# Reading a nanobody interface, one substitution at a time

The target is the alpha-L-fucosidase C-terminal domain-containing protein from the PVC group of bacteria.

Target sequence: MGGRPIRSLVNENLAPYCQEDIRFTVKEGNLYAFVLARPTKDIVIKTLATGGLYEDEIARVSMLGSDERIEWNRSAAGLAIKLPQTLPGQRVVGFEIPAQ

Starting nanobody, numbered sequentially along the chain as shown, like the target: QVQLQESGGGLVQPGGSLRLSCAASGDVFSIRGVGWYRQSPGKQRELVATIRSRRPITHVYSVKGRFTISRENAKNAWYLQMNSLKPEDTGVYYCHALTRDIETSWGQGTQVTVSS

This is the structural model for those sequences.
């Protein structure tokens, strides 16, 4: 199952974001993934699955605003990130994935 | 944004062929990869084939040797040539694109029915 399109919820229900709602930016070659709702369980970023359209190697994942070591695993299901122990901020959580 | 429109589906007998087309519009120069997916009745959508910049074409093993993905740069179009079609190939076929900014787009799908 592919990633959840952002527009799929807007037309039928003006539902708030959930942790499966991910927004990406690219800055200076680095990929940033923003989880648009405060996560309460392990995060799975389906766009970044192995065997899909995003083919770049992922070697490091860090959380913006935190020194916490991030545990992650990439599979056909997506980039899975173990729920961090301490989340910065109240709602949006960002991850940096440096260019390889 | 990128918009995708599939076409070329239809009813075909086993052993027949179809050529699906995916036409892209909008910010087409941002596209870094395109894939064809299919969804059979009662099943989840599955990847069929991909074409990506600077990487080998990938096919799912069940279609290897029968389906060929290709690109026509002048028309901003991608194609799925489907040969030796089998009833299990029946489903809705979707074009899917990934941009350099990691935005995704899906087409609305085109029905392929393989039935005697």
């Amino acid at each position: 199952m592919g990633g959840r399109p952002i527009r799929s919820l807007v037309n039928e229900n003006l539902a708030p974001y959930c942790q499966e709602d991910i927004r990406f930016t690219v800055k200076e070659g680095n990929l940033y993934a923003f989880v648009l709702a405060r996560p309460t369980k392990d995060i799975v970023i389906k766009t970044l699955a192995t065997g899909g359209l995003y083919e770049d190697e992922i070697a490091r994942v860090s959380m913006l605003g935190s020194d916490e070591r991030i545990e992650w695993n990439r599979s056909a299901a997506g980039l899975a990130i173990k729920l961090p122990q301490t989340l910065p901020g109240q709602r949006v959580v960002g991850f940096e994935i440096p260019a390889q | 944004q990128v918009q995708l429109q599939e076409s070329g589906g239809g009813l075909v007998q086993p052993g027949g062929s179809l050529r699906l087309s995916c036409a892209a519009s909008g910010d087409v120069f941002s596209i870094r990869g395109v894939g064809w997916y299919r969804q059979s009745p009662g099943k989840q959508r599955e990847l069929v084939a991909t074409i990506r910049s600077r990487r080998p074409i990938t096919h799912v093993y069940s279609v290897k040797g029968r389906f060929t993905i290709s690109r026509e740069n002048a028309k901003n179009a991608w194609y799925l040539q489907m040969n030796s079609l089998k009833p299990e190939d029946t489903g809705v076929y979707y074009c899917h694109a990934l941009t350099r900014d990691i935005e995704t787009s899906w087409g609305q799908g085109t029905q392929v029915t393989v039935s005697s």

Every structure here is modelled, and whether a substitution helps, hurts or leaves binding unchanged was judged by computation, not measured at the bench.

## Gly35Arg/Asp101Gln

Q: Is Gly35Arg/Asp101Gln, made in the starting design, likely to strengthen binding?

A: No, it probably weakens it, and the starting design remains the running best. Gly35, in the binder's first CDR loop, lies close to the target's Leu53 without pressing on it. Asp101, in the third loop, has only slight contact with the target's Phe24 and Val26. The variant's predicted placement is uncertain, so its new contacts can't be read. One plausible reason is that Arg35 brings a long, charged side chain to a spot beside a leucine where there was none. The share of Gln101 is unknown.

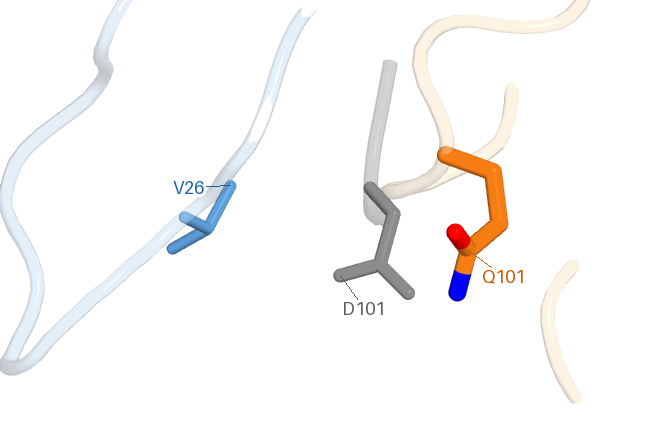
Close-up of Asp101Gln laid onto the earlier design's pose, near the target's Val26; the old side chain is gray, the new one orange and the target's residues blue. Here and below, any dashes link polar atoms that lie close in one sampled model; the description keeps to bonds found in a majority of the models.

## Gly35Glu/Thr104Gln

Q: Would you expect Gly35Glu/Thr104Gln to destabilise the binder–target complex?

A: Yes, the complex is likely destabilised, and the running best is kept. The same glycine beside the target's Leu53 now becomes a glutamate. Thr104, in the third CDR loop, makes only light contact with the target's Thr47 before it becomes the longer glutamine. No reliable placement emerges for the variant. Glu35 carries the opposite charge to the arginine tried before, so the trouble at this position may lie in adding a sizeable polar side chain at all, though Gln104 could also contribute.

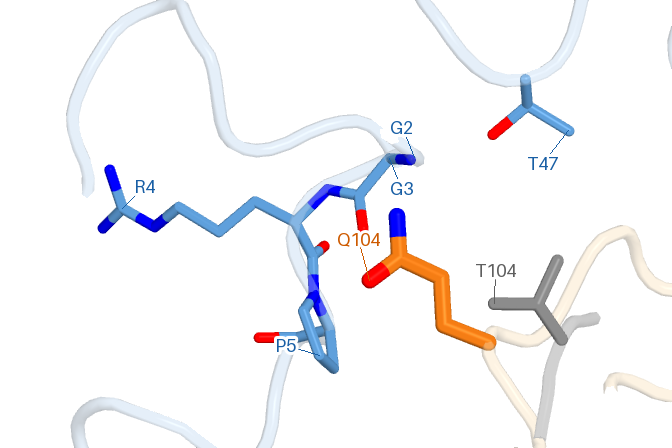
Close-up of Thr104Gln laid onto the earlier design's pose, with the target's Gly2, Gly3, Arg4, Pro5 and Thr47.

## Gly33Tyr/Ile102Lys

Q: Is binding impaired by Gly33Tyr/Ile102Lys?

A: Yes, impaired, by the prediction, so the running best is unchanged. Ile102, in the third CDR loop, rests against the target's Phe24, Leu31 and Tyr54, a largely nonpolar patch. Gly33, in the first loop, sits lightly beside the target's Leu53. The model can't place the variant with confidence. A likely reason is that Lys102 puts a positive charge where a greasy side chain had been buried against greasy neighbours. Tyr33 adds bulk in the same variant, so the two effects can't be separated.

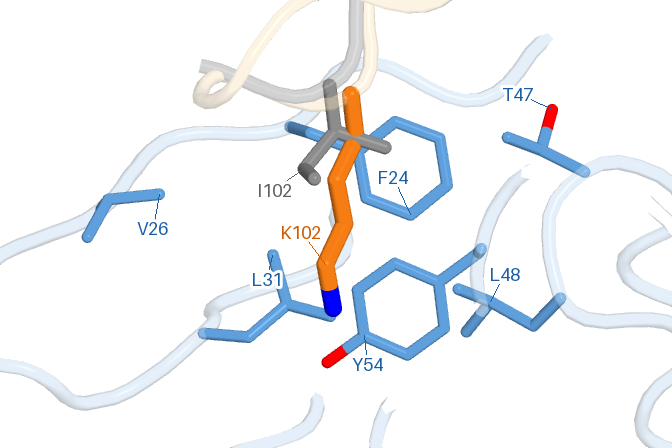
Close-up of Ile102Lys laid onto the earlier design's pose, with the target's Phe24, Val26, Leu31, Thr47, Leu48 and Tyr54.

## Arg55His/Arg100Ala

Q: Claim: the Arg55His/Arg100Ala variant and the running best bind the target about equally. True or false?

A: False; the variant is predicted to bind worse, and it is not carried forward. Arg55, in the second CDR loop, forms a salt bridge with the target's Glu55 and lies against it. Arg100, in the third loop, makes slight contact with the target's Val26. The variant's own contacts are unresolved. Histidine is shorter than arginine and mostly uncharged at neutral pH, so it is probably a poorer partner for Glu55. Ala100 came along too, and its effect is not isolated.

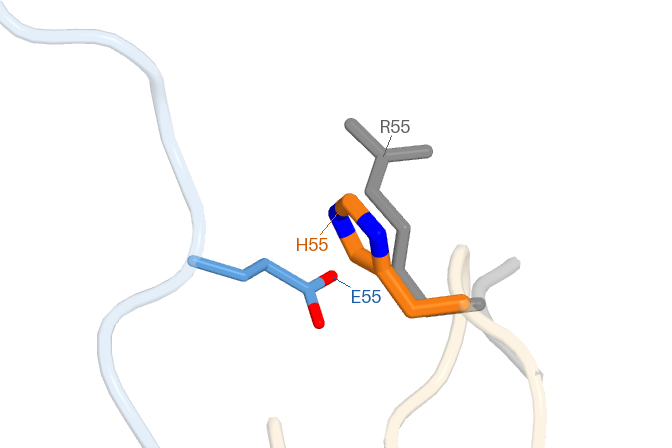
Close-up of Arg55His laid onto the earlier design's pose, facing the target's Glu55.

## Ser53Tyr/Arg55His

Q: True or false: relative to the running best, Ser53Tyr/Arg55His would favor binding to the target.

A: False; it would be expected to disfavor binding, and the running best stands. His55 returns with a different companion. Ser53, also in the second CDR loop, has a light contact with the target's Glu55, and tyrosine there is much larger. Again the predicted placement is unsure. The weaker charge partner for Glu55 remains a reasonable explanation, but Tyr53 may add a problem of its own.

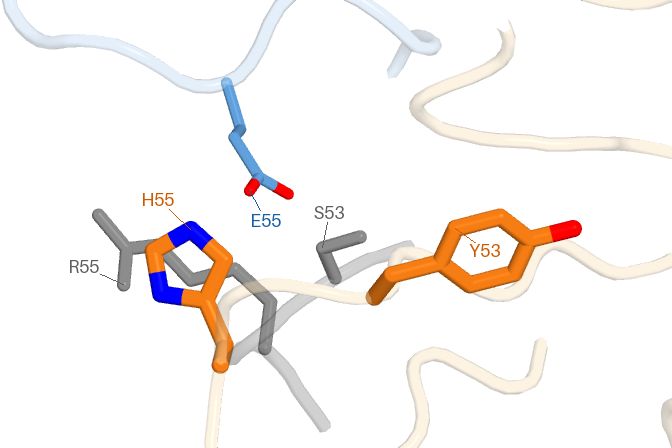
Close-up of Ser53Tyr and Arg55His laid onto the earlier design's pose, beside the target's Glu55.

## Val34Met/Ile102Trp

Q: How should the Val34Met/Ile102Trp variant be ranked against the running best in binding the target?

A: Above the reference, by a large predicted margin; it becomes the running best. Trp102 keeps the contacts Ile102 had with the target's Phe24, Leu31 and Tyr54 and adds Val26. Position 34, in the first CDR loop, stays lightly beside Leu53 with either side chain. The whole binder also shifts. Tyr37 now hydrogen-bonds through its side chain to the backbone of the target's Lys46 and rests on that residue, and Gln44 meets Ala77. In exchange, Arg32 loses its salt bridge with the target's Asp56, and Leu98 loses Tyr54. A large aromatic side chain probably covers the nonpolar patch better, though Met34 was never tested apart from it.

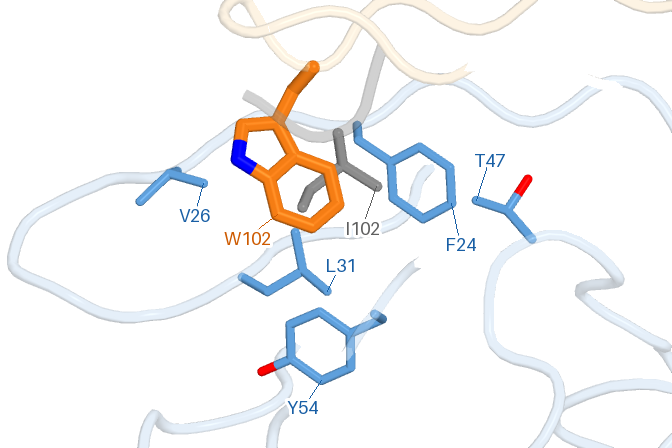
Close-up of Ile102Trp with the target's Phe24, Val26, Leu31, Thr47 and Tyr54.

## Gly35Arg/Arg55Ala

Q: Is Gly35Arg/Arg55Ala likely to strengthen binding?

A: No, it probably weakens it, and by a lot; the running best is retained. In that design Arg55 of the binder holds a salt bridge with the target's Glu55, and Gly35 sits close to Leu53. The variant can't be placed dependably. Alanine has no charge to offer Glu55, which may explain part of the loss. Arg35, seen before in another losing pair, may explain the rest.

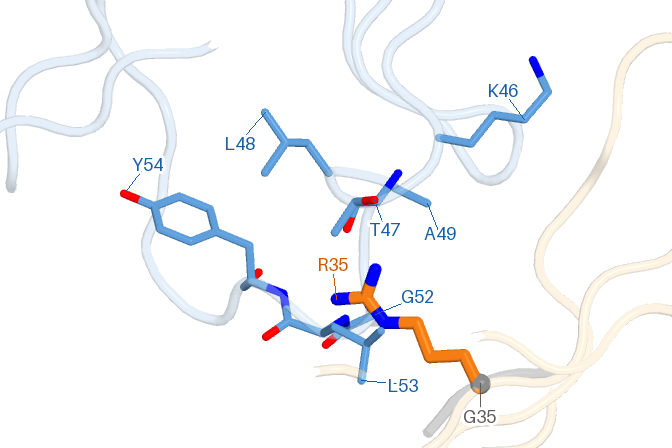
Close-up of Gly35Arg laid onto the earlier design's pose, with the target's Lys46, Thr47, Leu48, Ala49, Gly52, Leu53 and Tyr54.

## Gly33Trp/Thr104Glu

Q: Would you expect Gly33Trp/Thr104Glu to destabilise the binder–target complex?

A: Yes, the complex is likely destabilised, strongly so, and the running best remains. Since the binder shifted, Thr104 has rested against the target's Phe24, while Gly33 stays a near neighbour of Leu53. Where the new side chains would settle is unclear. Glu104 sets a negative charge against an aromatic, nonpolar residue, a likely mismatch. Trp33, the bulkiest replacement possible for a glycine, is an equally open suspect.

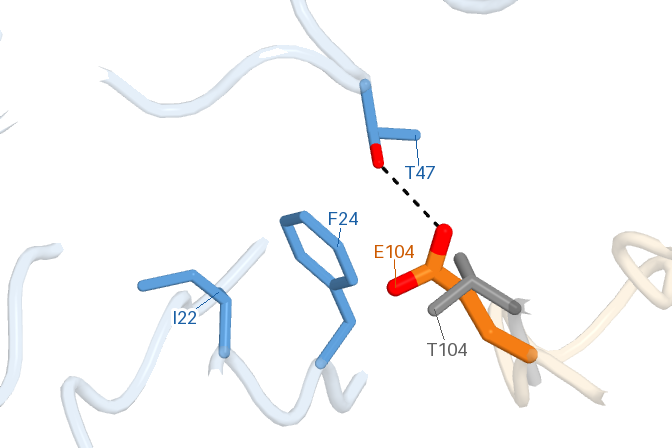
Close-up of Thr104Glu with the target's Ile22, Phe24 and Thr47.

## Thr50Val/Thr99Ser

Q: Is binding impaired by Thr50Val/Thr99Ser?

A: Not at all; it's predicted to be enhanced, and this variant becomes the running best. Thr50, in the second CDR loop, hydrogen-bonds through its side chain to the backbone of the target's Gly51 and rests on Gly52 and Leu53. Val50 gives up the hydrogen bond but keeps both neighbours. Position 99, in the third loop, has no lasting target contact before or after. Elsewhere, Leu47 of the binder loses its contact with Gly51. The listed contacts only shrink, so they don't explain the gain; valine's nonpolar character beside Leu53 is a tentative reason.

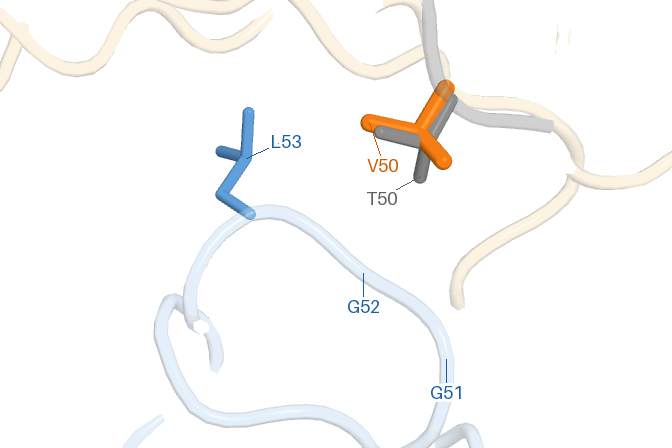
Close-up of Thr50Val with the target's Gly51, Gly52 and Leu53.

## Val50Arg/Arg52Ser

Q: Claim: the Val50Arg/Arg52Ser variant and the running best bind the target about equally. True or false?

A: False; the variant is predicted to bind far worse, and the running best holds. Val50 lies on the target's Gly52 and Leu53. Arg52, in the same loop, hydrogen-bonds through its side chain to the backbone of Gly52, and both contacts and salt-bridges Glu55. What replaces these contacts can't be told from the model. Arg50 probably suits Leu53 poorly, being long and charged where valine was compact and nonpolar. Ser52 changes a second contact point at once, so the blame can't be divided.

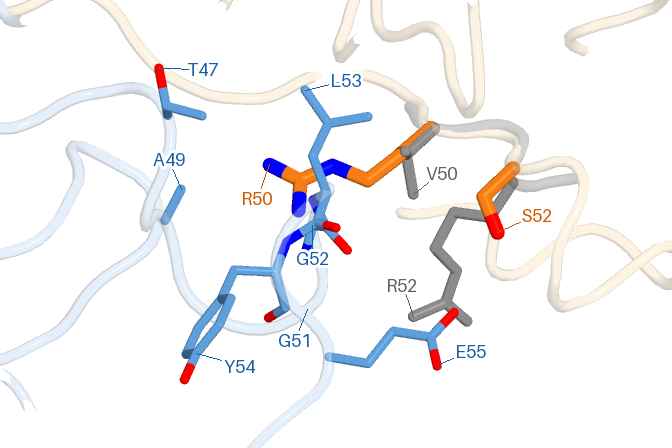
Close-up of Val50Arg and Arg52Ser laid onto the earlier design's pose, with the target's Thr47, Ala49, Gly51, Gly52, Leu53, Tyr54 and Glu55.

## Val50Thr/Thr104Ser

Q: True or false: relative to the running best, Val50Thr/Thr104Ser would favor binding to the target.

A: False; it would be expected to disfavor binding, by a large margin, and is dropped. Position 50 goes back to its original threonine, facing the target's Gly52 and Leu53. Thr104, which lies against Phe24, becomes serine. The variant has no trustworthy placement. Both changes trim nonpolar surface next to nonpolar target residues, which may be the cause, but which one matters more is unknown.

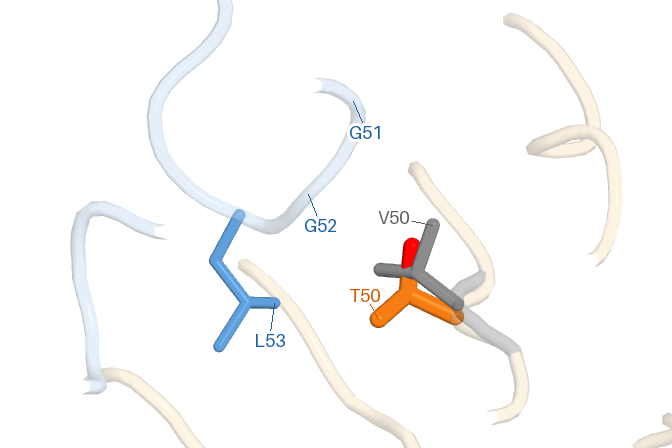
Close-up of Val50Thr laid onto the earlier design's pose, with the target's Gly51, Gly52 and Leu53.

## Gly33Asn/Met34Ser

Q: How should the Gly33Asn/Met34Ser variant be ranked against the running best in binding the target?

A: Below the reference, far below by prediction, so the running best continues. Both residues belong to the first CDR loop, and both have slight contact with the target's Leu53. The variant's arrangement at the interface is unresolved. Two polar side chains near a leucine are a plausible mismatch, although such light contacts hardly account for so large a drop.

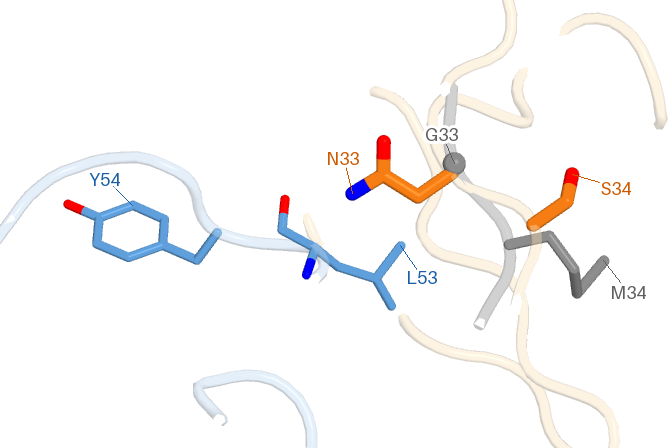
Close-up of Gly33Asn and Met34Ser laid onto the earlier design's pose, with the target's Leu53 and Tyr54.

## Gly33Arg/Met34Phe

Q: Is Gly33Arg/Met34Phe likely to strengthen binding?

A: No, it probably weakens it severely, and the running best is untouched. The same two positions near the target's Leu53 now receive larger side chains, one charged and one aromatic. The model again fails to settle on a placement. Added bulk is the likeliest common thread, since Phe34 is nonpolar and polarity alone would not count against it. Neither substitution was tried alone.

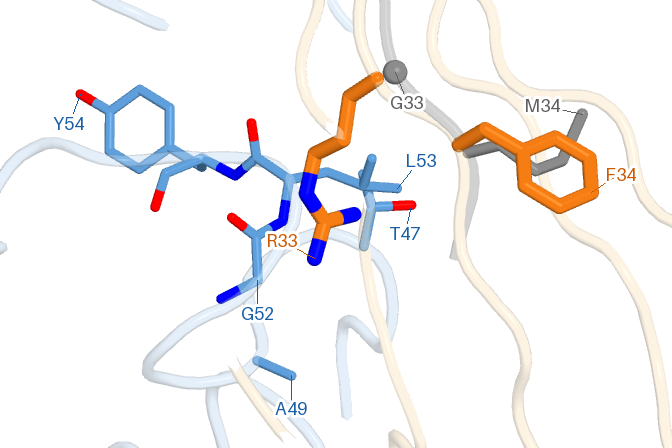
Close-up of Gly33Arg and Met34Phe laid onto the earlier design's pose, with the target's Thr47, Ala49, Gly52, Leu53 and Tyr54.

## Gly35Pro/Trp102Tyr

Q: Would you expect Gly35Pro/Trp102Tyr to destabilise the binder–target complex?

A: Yes, the complex is likely destabilised, by a wide margin, and the running best stays. Trp102 covers the target's Phe24, Val26, Leu31 and Tyr54. Tyrosine is still aromatic, but smaller and more polar, so it may cover that patch less well. The variant's actual contacts are uncertain. Pro35 replaces the flexible glycine with a rigid residue, which could matter as much.

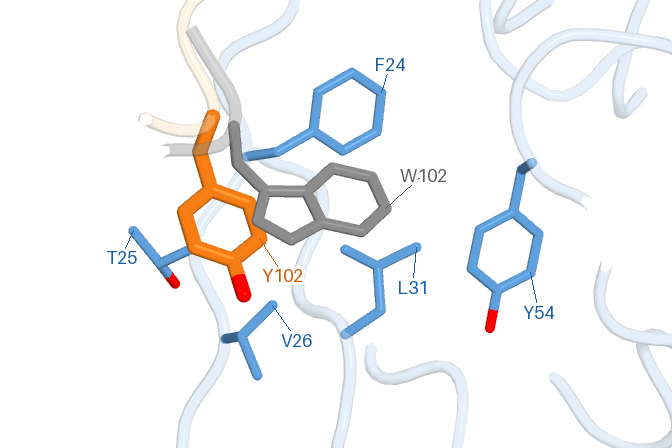
Close-up of Trp102Tyr laid onto the earlier design's pose, with the target's Phe24, Thr25, Val26, Leu31 and Tyr54.

## Arg52Tyr/Trp102Thr

Q: Is binding impaired by Arg52Tyr/Trp102Thr?

A: Yes, badly impaired, according to the prediction, and the running best is kept. Arg52 works at the target's Gly52 and Glu55, while Trp102 covers the patch around Phe24. Whether Tyr52 can reach either of the arginine's partners is not clear from the model. Threonine is far smaller than tryptophan and probably leaves much of the nonpolar patch uncovered. The contribution of Tyr52 remains open.

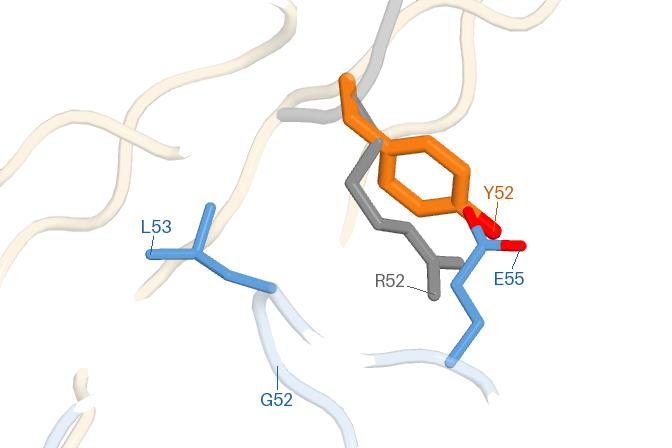
Close-up of Arg52Tyr laid onto the earlier design's pose, with the target's Gly52, Leu53 and Glu55.

## Gly35Ser/Trp102Ile

Q: Claim: the Gly35Ser/Trp102Ile variant and the running best bind the target about equally. True or false?

A: False; the variant is predicted to bind much worse, and nothing is carried forward. Position 102 returns to the isoleucine of the starting design, facing the target's Phe24, Val26, Leu31 and Tyr54. The variant can't be positioned reliably. Isoleucine is nonpolar but smaller than tryptophan, so less coverage is a fair inference. Ser35 is the smallest side chain yet tried in place of that glycine, and its part is unknown.

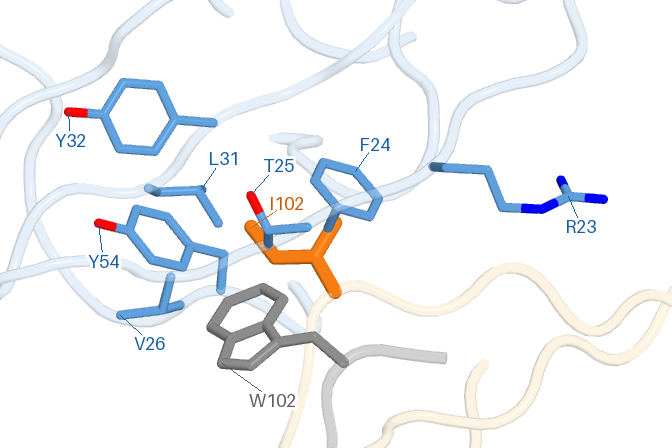
Close-up of Trp102Ile laid onto the earlier design's pose, with the target's Arg23, Phe24, Thr25, Val26, Leu31, Tyr32 and Tyr54.

## Gly35Arg/Ile51Phe

Q: True or false: relative to the running best, Gly35Arg/Ile51Phe would favor binding to the target.

A: False; it would be expected to disfavor binding, strongly, and the running best survives. Ile51, in the second CDR loop, has no lasting contact with the target, and Gly35 only a slight one with Leu53. The contacts therefore don't explain the size of the loss. Both new side chains are larger than the old ones, which may disturb the binder's own loops.

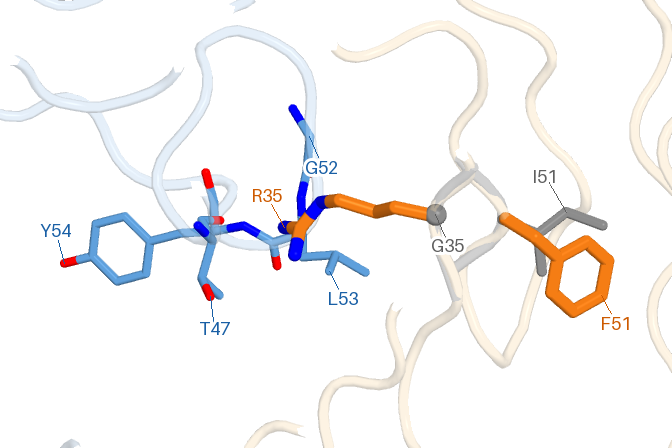
Close-up of Gly35Arg and Ile51Phe laid onto the earlier design's pose, with the target's Thr47, Gly52, Leu53 and Tyr54.

## Arg52Asn/Glu103Ala

Q: How should the Arg52Asn/Glu103Ala variant be ranked against the running best in binding the target?

A: Above the reference, by prediction, and it becomes the running best. Asn52 keeps the side-chain hydrogen bond to the backbone of the target's Gly52 and still lies against Glu55, but gives up the salt bridge. Position 103, in the third CDR loop, has no steady target contact either way. The contacts alone don't explain the gain. They do suggest that a charge at position 52 is dispensable, perhaps because the binder's Arg55 already pairs with Glu55.

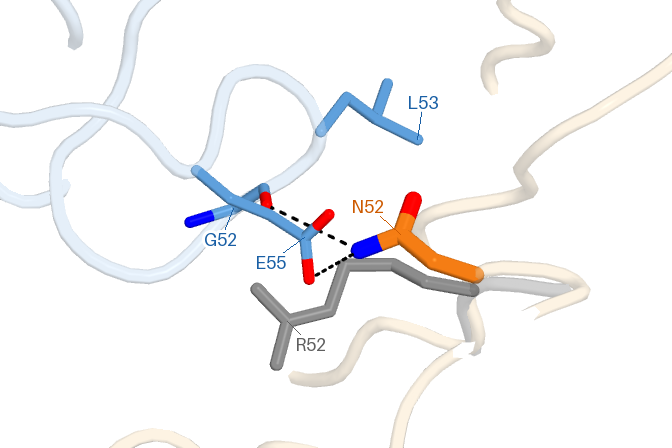
Close-up of Arg52Asn with the target's Gly52, Leu53 and Glu55.

## Asn52Arg/Trp102Leu

Q: Is Asn52Arg/Trp102Leu likely to strengthen binding?

A: No, it probably weakens it greatly, and the running best is unchanged. Asn52 holds the target's Gly52 and touches Glu55; Trp102 covers Phe24, Val26, Leu31 and Tyr54. The model gives no dependable view of their replacements. Leucine is nonpolar but smaller than tryptophan and lacks its aromatic ring, a likely handicap on this patch. The return of Arg52 may also cost something.

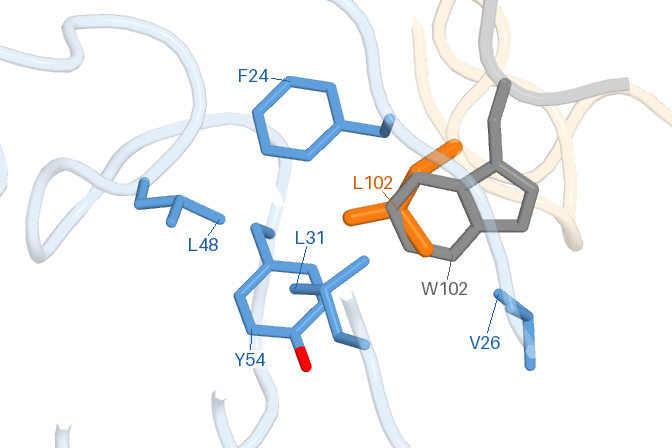
Close-up of Trp102Leu laid onto the earlier design's pose, with the target's Phe24, Val26, Leu31, Leu48 and Tyr54.

## The overall best design

The best design overall is the one carrying Met34, Val50, Asn52, Ser99, Trp102 and Ala103. It is predicted to bind far better than the starting design, and its modelled placement is confident.

Final sequence: QVQLQESGGGLVQPGGSLRLSCAASGDVFSIRGMGWYRQSPGKQRELVAVINSRRPITHVYSVKGRFTISRENAKNAWYLQMNSLKPEDTGVYYCHALSRDWATSWGQGTQVTVSS

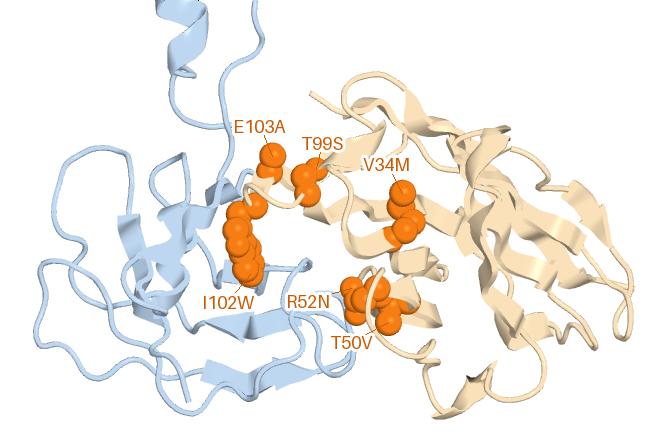
The whole final complex, with the target pale blue, the binder pale orange and the side chains that differ from the start as orange spheres.

## What this target wants from a binder

The predictions favor a large, nonpolar aromatic side chain at binder position 102, against the target's Phe24, Val26, Leu31 and Tyr54. Tryptophan is in every improved design, while lysine, tyrosine, threonine, isoleucine and leucine all appear in losing variants, each beside a second substitution. Next to it, Thr104 rests on Phe24; glutamine, glutamate and serine there never accompany a gain.

Around the target's Leu53, the predictions favor compact, nonpolar contact. Val50 serves there, and arginine or a return to threonine falls in losing pairs. His96 and Leu98 also lie on Leu53, with His96 hydrogen-bonding to Thr47, but neither was varied.

At the target's Glu55, a positive charge at position 55 looks worth keeping, since histidine and alanine occur only in losing pairs. Position 52 seems to need a side chain that can hydrogen-bond to the backbone of Gly52, and asparagine does this without a charge.

The framework contributes too: Tyr37, Arg45 and Trp106 meet the target's Lys46, while Gln44, Glu46 and Leu47 reach Ala49, Ala76 and Ala77. These were never altered, so their importance is inferred from contacts alone.

What to avoid, on these predictions, is any side chain at Gly33 or Gly35: every replacement tried, large or small, sits in a losing variant. None was tested alone, so this is a strong pattern rather than proof. The same caution covers Met34, Ser99 and Ala103, which arrived with other substitutions and can't be credited separately.